# Fitting a nanobody to an anti-anti-sigma factor

How does a binder hold a helical surface where oily and charged side chains lie side by side? Burying the oily ones releases water, but burying a polar group costs energy unless it finds a new partner. That is the problem posed by our target, an anti-anti-sigma regulatory factor from Magnetococcaceae.

Target sequence: MTFSDSGEIVVTQNDSETVIRVRGRFNVQQLFEVNNIRPSDQPNHSYIIDLTETEFLDSSGMGIILRLREQVSGTKENMVIRNARPGIRRLLETVQFDKLFTVL

Starting nanobody: QVQLVESGGGLVQPGGSLRLSCAASRSLFDMFSVGWYRQAPGKERESVASHLPGFGPVYADSVKGRFTISRDNAKNTVYLQMNSLKPEDTAVYYCTTLDMIDDELSWGQGTQVTVSS

Predicted starting complex, target first:
Amino acid sequence: MTFSDSGEIVVTQNDSETVIRVRGRFNVQQLFEVNNIRPSDQPNHSYIIDLTETEFLDSSGMGIILRLREQVSGTKENMVIRNARPGIRRLLETVQFDKLFTVL
Amino acid sequence: QVQLVESGGGLVQPGGSLRLSCAASRSLFDMFSVGWYRQAPGKERESVASHLPGFGPVYADSVKGRFTISRDNAKNTVYLQMNSLKPEDTAVYYCTTLDMIDDELSWGQGTQVTVSS
């Protein structure tokens, strides 16, 4: 796995939720795929950013996460970031993502 | 590493106002976020306000409508305007930044705000 080229996004969507799984690196290289996520018109739909397999997140990746929230007109209640490794969790909290997202 | 120096704290009566300043040693254009945290005696440090890319300012619920974060990029200075101050706002206030170049967090040494009659 090369460090600069190993980011991967898998998006799954049903009537109640959209799960965005980012494997490896979450940086500017994921912008196009995140921009293609269509907002759901279902009531009570949740967007879940799953960082279980995310090894690296930088400020560009955090910017993309913010863009996604705007793109889907998200709220803290329906935008979830989960399973971040401790270092990534610290970055998210320091920039106050826990005020815009439910961070689990 | 960015050096941050806070100023503008002091003693103020309830209902009063203060403006905090945070001078940064490098351009704020290099920062992903700039923000303010506070720590009251006997409590954990909590977020107060920050500027995030593509958003307007983000505030803790306890300060919304009373506090305003702003910045002057030409002076590399971040401000926190604090209005309608309450005794529960008494704390040491810290300026923070996250640097986009190396993704390093920086903290100032803090400035004391005391709100009492």

All structures and binding changes here are computed by a model, not measured. Numbering runs sequentially along each chain, without an antibody numbering scheme. Every swap is in the binder, and each candidate is built on and compared with the current lead, the best design so far. We begin with a nanobody that the model cannot place confidently on the target.

## F32→S and S33→T

Q: Both positions lie in CDR1, the first binding loop, with no reliable contacts yet. Is this pair affinity-enhancing, affinity-reducing or affinity-neutral?

A: Affinity-reducing, the model predicts. The placement stays uncertain, so contacts cannot say why.

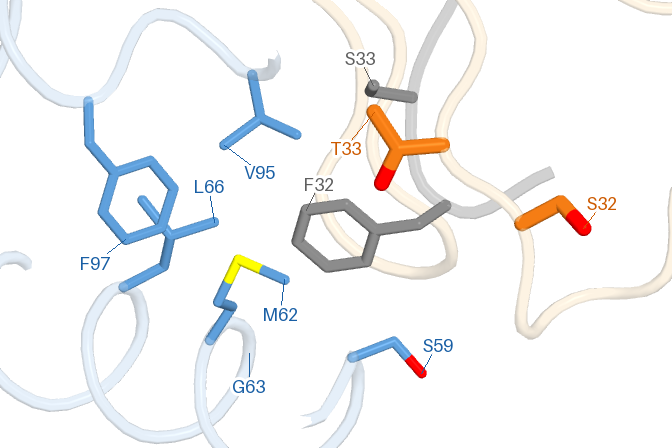
F32→S and S33→T near target M62, L66 and F97, with old side chains gray, new ones orange and target residues blue. Dashes in these pictures mark polar contacts in a single prediction; the text follows the consensus of the predictions, so the two can differ.

## F32→L

Q: Leucine keeps this CDR1 position oily but removes its ring. What happens to binding strength?

A: Predicted strength decreases. With neither design firmly docked, we can only suspect that the ring matters.

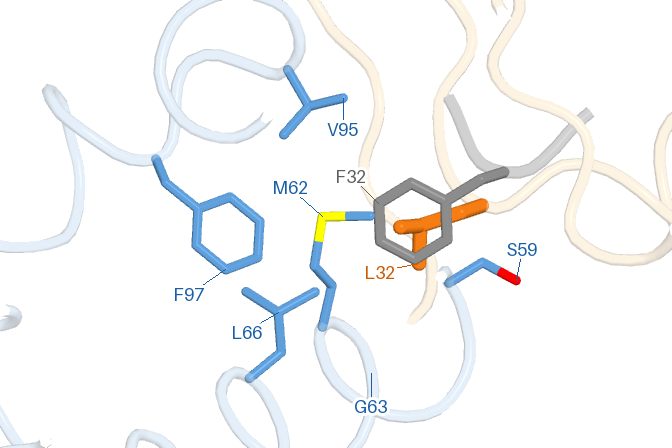
F32→L near target M62, L66 and F97.

## F32→Y

Q: Tyrosine keeps the ring and adds a hydroxyl. Does it disrupt association with the target?

A: Yes, modelled association suffers, again without a dependable pose. A ring alone apparently cannot stand in for phenylalanine.

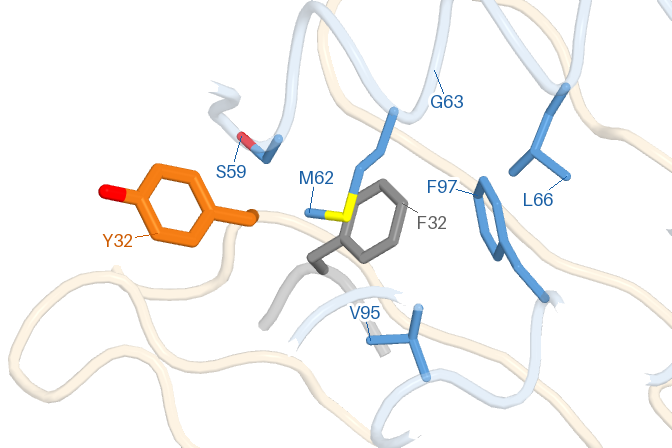
F32→Y near target S59, G63 and L66.

## S33→G and D103→S

Q: CDR1 loses a side chain and CDR3 loses a negative charge, neither with a known partner. Weaker or stronger?

A: Weaker, by prediction. No settled interface emerges to explain it.

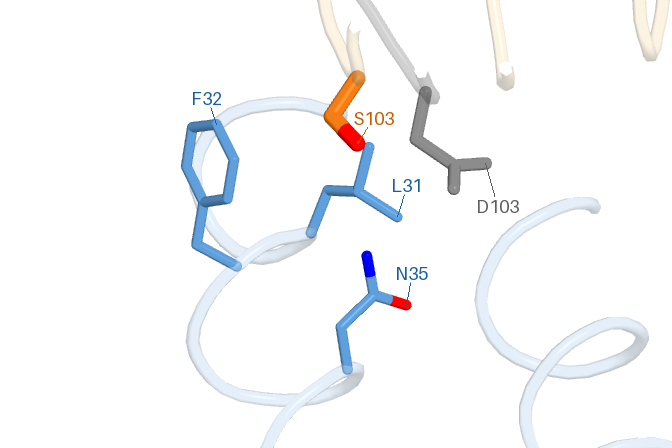
D103→S near the target's L31, F32 and N35, with the old binder laid onto the new pose.

## S50→N and D103→E

Q: Two polar side chains grow, in CDR2 and CDR3. Would this candidate outcompete the current lead?

A: No, it is expected to lose. Its position is also unresolved, and we keep the starting design.

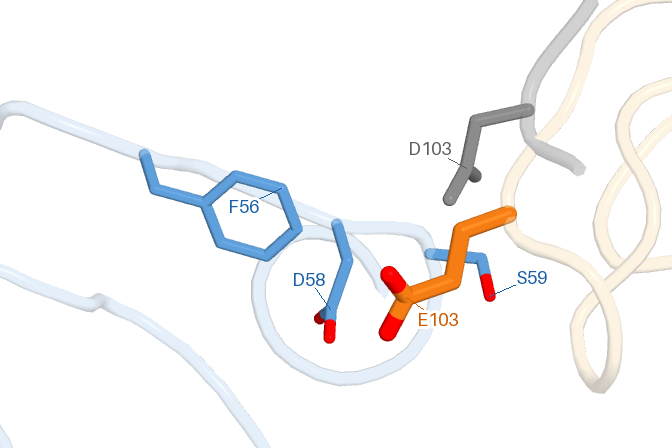
D103→E near target F56, D58 and S59.

## S33→F and L105→F

Q: Phenylalanines replace a CDR1 serine and a CDR3 leucine, neither with established contacts. Does predicted affinity rise, fall or hold?

A: It rises greatly, and this candidate becomes the current lead. A confident interface appears: binder F33 rests on target V95 and Q96, and binder F105 on target L91, T94 and V95. The rings probably shield a shared oily patch around V95, though we cannot divide the credit between them.

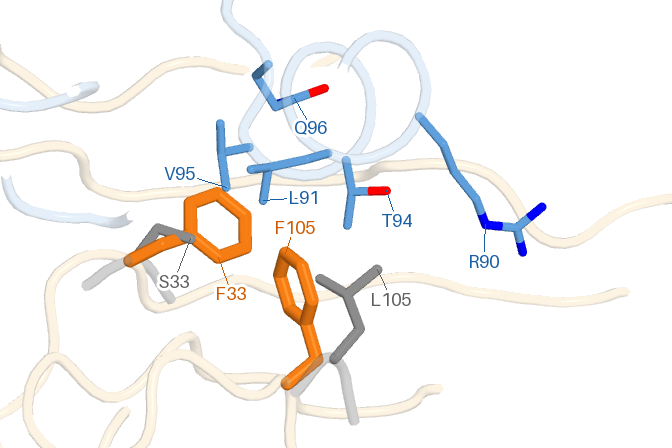
L105→F and S33→F beside target L91, T94, V95 and Q96.

## P53→L and F105→L

Q: In CDR2, P53 grazes target L66, while F105 covers target L91, T94 and V95. How do two leucines affect binding strength?

A: Computed strength decreases. L53 still only grazes L66, L105 no longer reaches V95, and binder F55 loses target R69. Reduced coverage may be responsible, but either swap could contribute.

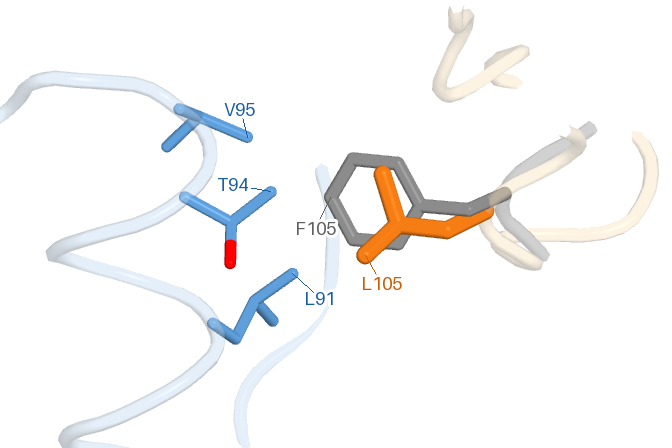
F105→L beside target L91, T94 and V95.

## F55→Y and F105→Y

Q: F55 in CDR2 lies against target L66, R69 and L100, and F105 against L91, T94 and V95. Does adding a hydroxyl to each disrupt association?

A: Yes, severely in the prediction, and the model can no longer place the binder. A hydroxyl buried without a partner could be costly, but this pair does not reveal where.

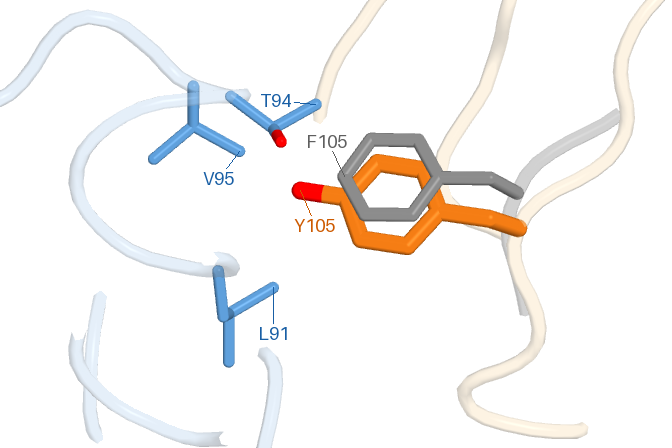
F105→Y beside target L91, T94 and V95.

## L52→W

Q: L52 in CDR2 touches target F97. Is the binder weaker or stronger with a bulky tryptophan here?

A: Weaker, the model says. Yet W52 reaches target L66, Q96, F97 and L100 and hydrogen-bonds to the V95 backbone. Binder F32 and Y37 also gain contacts, while binder S47 loses its hydrogen bond to target Q96. The bulk may shift the fit, but the contacts alone do not explain the decline.

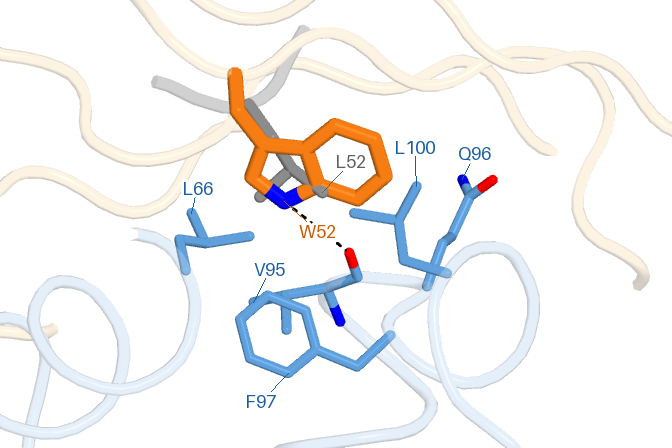
L52→W among target L66, V95, Q96, F97 and L100.

## F32→I and F55→G

Q: Binder F32 now sits against target S59, M62, L66 and F97, and F55 against L66, R69 and L100. Would this candidate outcompete the current lead?

A: No, it is predicted to lose badly, with no trustworthy pose. Removing both rings plausibly uncovers the surface around L66.

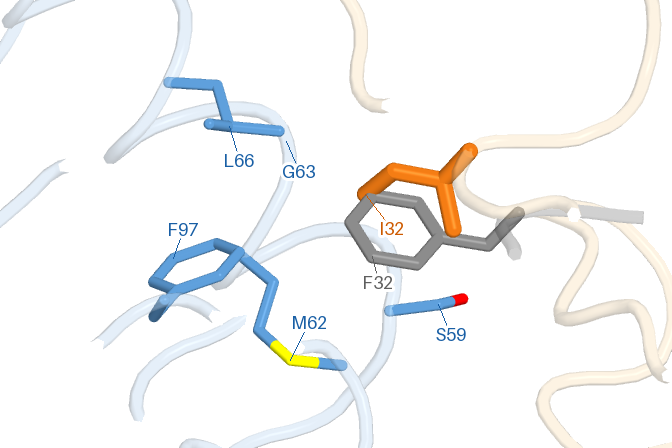
F32→I near target S59, M62, L66 and F97.

## L52→Y and D103→E

Q: L52 touches target F97. D103 hydrogen-bonds to target S59, through side chain and backbone, and lies against the like-charged D58. Do these swaps enhance affinity, reduce it or leave it alone?

A: They are about neutral in the model, so the current lead stays. Y52 adds target L66, V95 and L100, with hydrogen bonds to the V95 and Q96 backbone. E103 keeps both the S59 bonds and the charge conflict. Binder F32, W36 and Y37 gain contacts, but S47 loses target Q96 and F55 loses R69 and L100. Gains and losses may cancel.

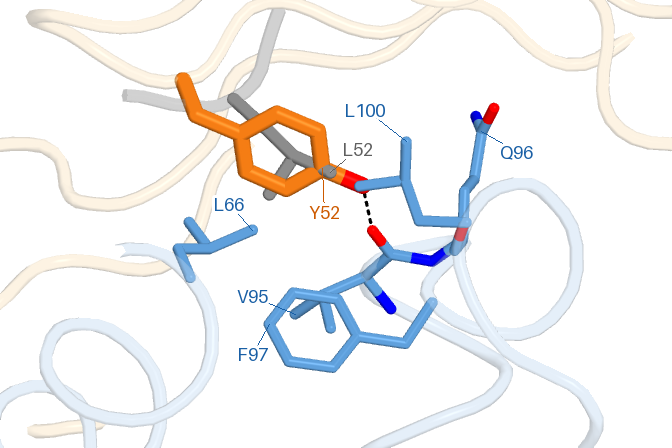
L52→Y among target L66, V95, Q96, F97 and L100.

## F32→A and P53→I

Q: F32 covers target S59, M62, L66 and F97, while P53 just brushes L66. What is the impact on binding strength?

A: Predicted strength drops sharply, and the docking becomes unreliable. Alanine probably leaves a gap, although replacing proline could also reshape CDR2.

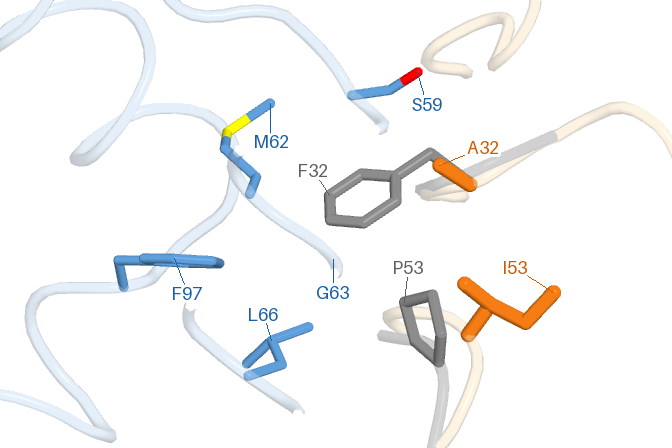
F32→A and P53→I near target M62, L66 and F97, with the variant laid onto the earlier design's pose.

## F32→I

Q: The same F32 contacts are at stake, now with a single swap. Does isoleucine disrupt association?

A: Yes, modelled association deteriorates greatly and no secure pose remains. This swap is therefore damaging by itself. A branched side chain seems unable to replace the flat ring against target M62, L66 and F97.

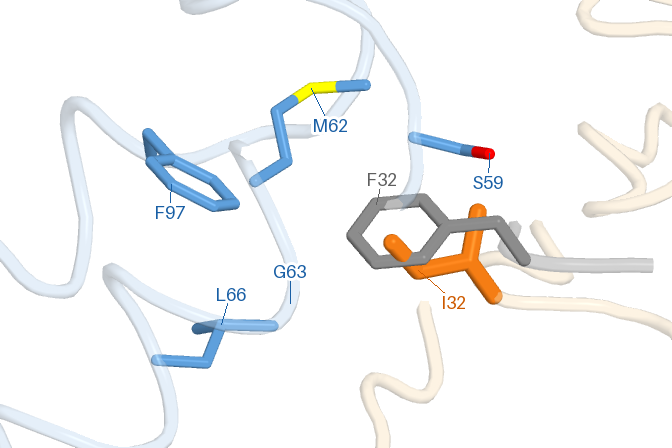
F32→I beside target M62, G63, L66 and F97.

## L98→V and F105→L

Q: In CDR3, L98 skims target M62, L91 and V95, and F105 covers L91, T94 and V95. With both made smaller, is binding weaker or stronger?

A: Weaker, as computed. V98 packs against V95 and L105 retains only T94. Neither reaches target L91, suggesting that the patch is underfilled.

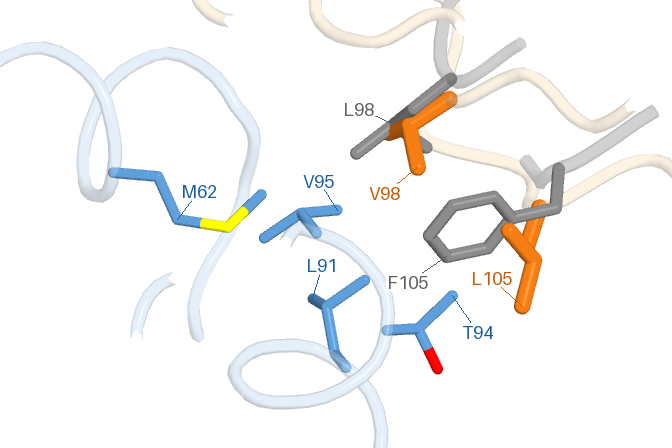
F105→L and L98→V beside target M62, L91, T94 and V95.

## F55→Y and L98→Y

Q: F55 meets target L66, R69 and L100, while L98 has only glancing contact with M62, L91 and V95. Would two tyrosines outcompete the current lead?

A: Yes, plausibly: predicted binding improves, and both swaps are carried forward. Y55 keeps R69 and L100 but loses L66. Y98 settles against target S59, M62 and L91, and binder M100 gains S59. Better filling at position 98 is a possible reason, though neither swap is isolated. Since Y55 is tolerated here, suspicion for the earlier double-tyrosine result shifts toward Y105.

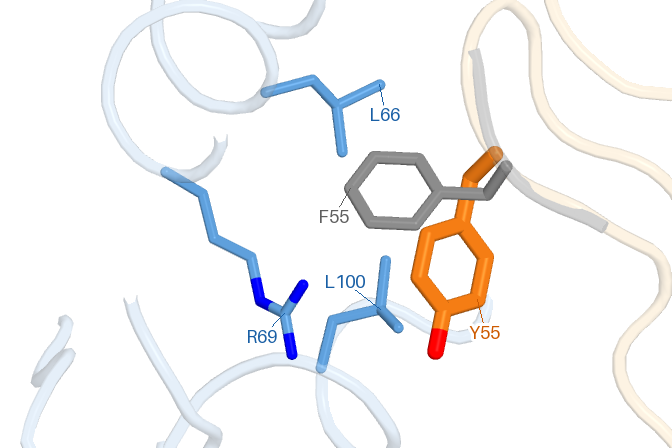
F55→Y beside target L66, R69 and L100.

## F33→L and S50→D

Q: F33 rests on target V95 and Q96, and S50 in CDR2 lightly touches Q96. Is this pair affinity-enhancing, affinity-reducing or affinity-neutral?

A: Strongly affinity-reducing in the prediction, with the pose now uncertain. Losing the ring, bringing a charge to the interface, or both could account for it.

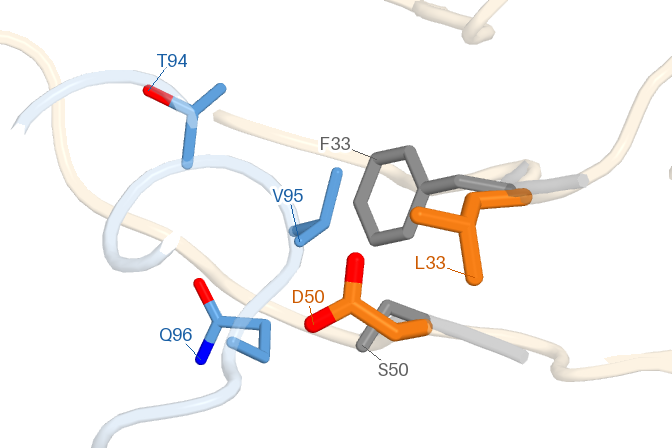
F33→L and S50→D near target T94, V95 and Q96, with the variant laid onto the earlier design's pose.

## F33→S and D103→N

Q: F33 covers target V95 and Q96, while D103 bonds to target S59 beside the negative D58. What do a small serine and a neutral amide do to binding strength?

A: Computed strength falls steeply. N103 keeps the S59 hydrogen bonds without the repulsion, but S33 hardly reaches V95. Binder Y37 loses its bond to target Q96, despite new packing by binder S47 and P53. The missing ring is the likelier cause, although N103 is never tested alone.

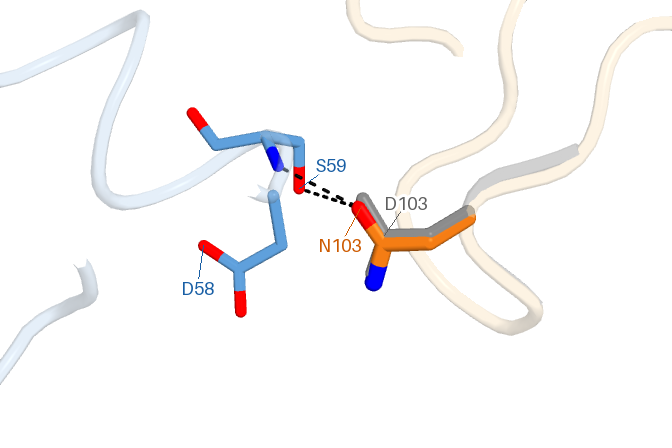
D103→N beside target D58 and S59.

## Y55→W and F105→I

Q: Y55 lies on target R69 and L100, and F105 on L91, T94 and V95. Do these swaps disrupt association?

A: Yes, predicted association weakens. W55 finds no new partners, and I105 misses V95. A hydrogen bond to target Q96 passes from binder Y37 to S50. As with leucine, a non-aromatic residue at position 105 seems to cover too little, though W55 may share the blame.

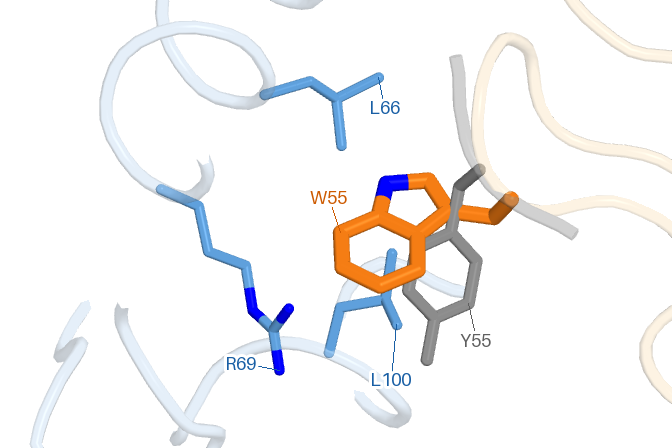
Y55→W beside target L66, R69 and L100.

## V58→I

Q: Binder V58 in CDR2 leans on target K99. With one more carbon, is binding weaker or stronger?

A: Stronger, the model predicts, and the swap is kept. I58 has the same partner, so the contacts offer no clear explanation. It may fit more snugly along the lysine's hydrocarbon stem.

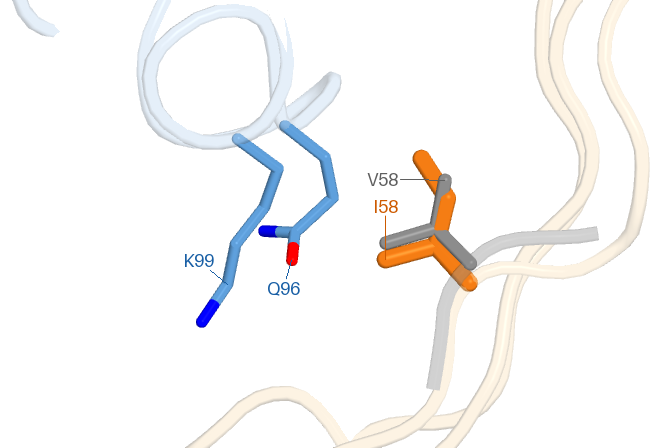
V58→I near target Q96 and K99.

## What this target wants

The best design carries S33→F, F55→Y, V58→I, L98→Y and L105→F. Its modelled interface is confident, and its predicted binding is far better than the start's.

Final sequence: QVQLVESGGGLVQPGGSLRLSCAASRSLFDMFFVGWYRQAPGKERESVASHLPGYGPIYADSVKGRFTISRDNAKNTVYLQMNSLKPEDTAVYYCTTYDMIDDEFSWGQGTQVTVSS

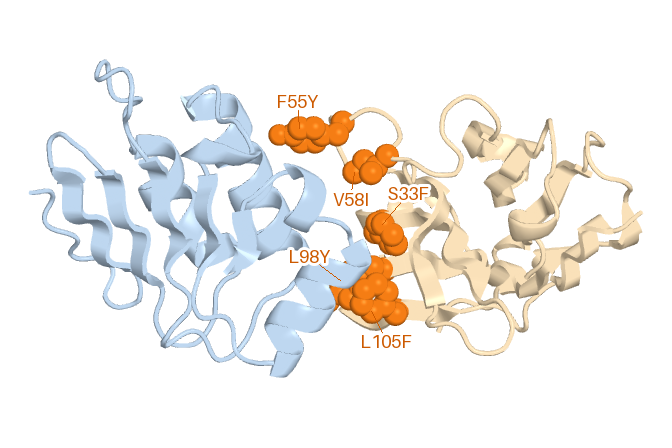
The whole final complex, with the target pale blue, the binder pale orange and side chains that differ from the start as orange spheres.

The predictions favor aromatic rings spread over the target's oily helical surface. They favor phenylalanine at binder position 32, against target M62, L66 and F97, and at positions 33 and 105, around target V95. Binder Y98 covers target M62 and L91, and Y55 meets L66, R69 and L100 in the final model. Evidence for positions 33, 55, 98 and 105 comes only from paired swaps.

Medium aliphatic side chains suit binder position 52, against target V95 and F97, and position 58, against K99. Polar groups complete the modelled interface: framework Y37 and S47 hydrogen-bond to target Q96, and binder D103 to target S59. Its proximity to target D58 looks unfavorable, but no candidate shows a benefit from changing it.

The predictions argue against shrinking the rings at binder positions 32, 33 and 105, against tryptophan at 52 and, more tentatively, against a hydroxyl at 105. They favor a ring where it appears to fill a gap, and extra contacts alone do not guarantee a gain.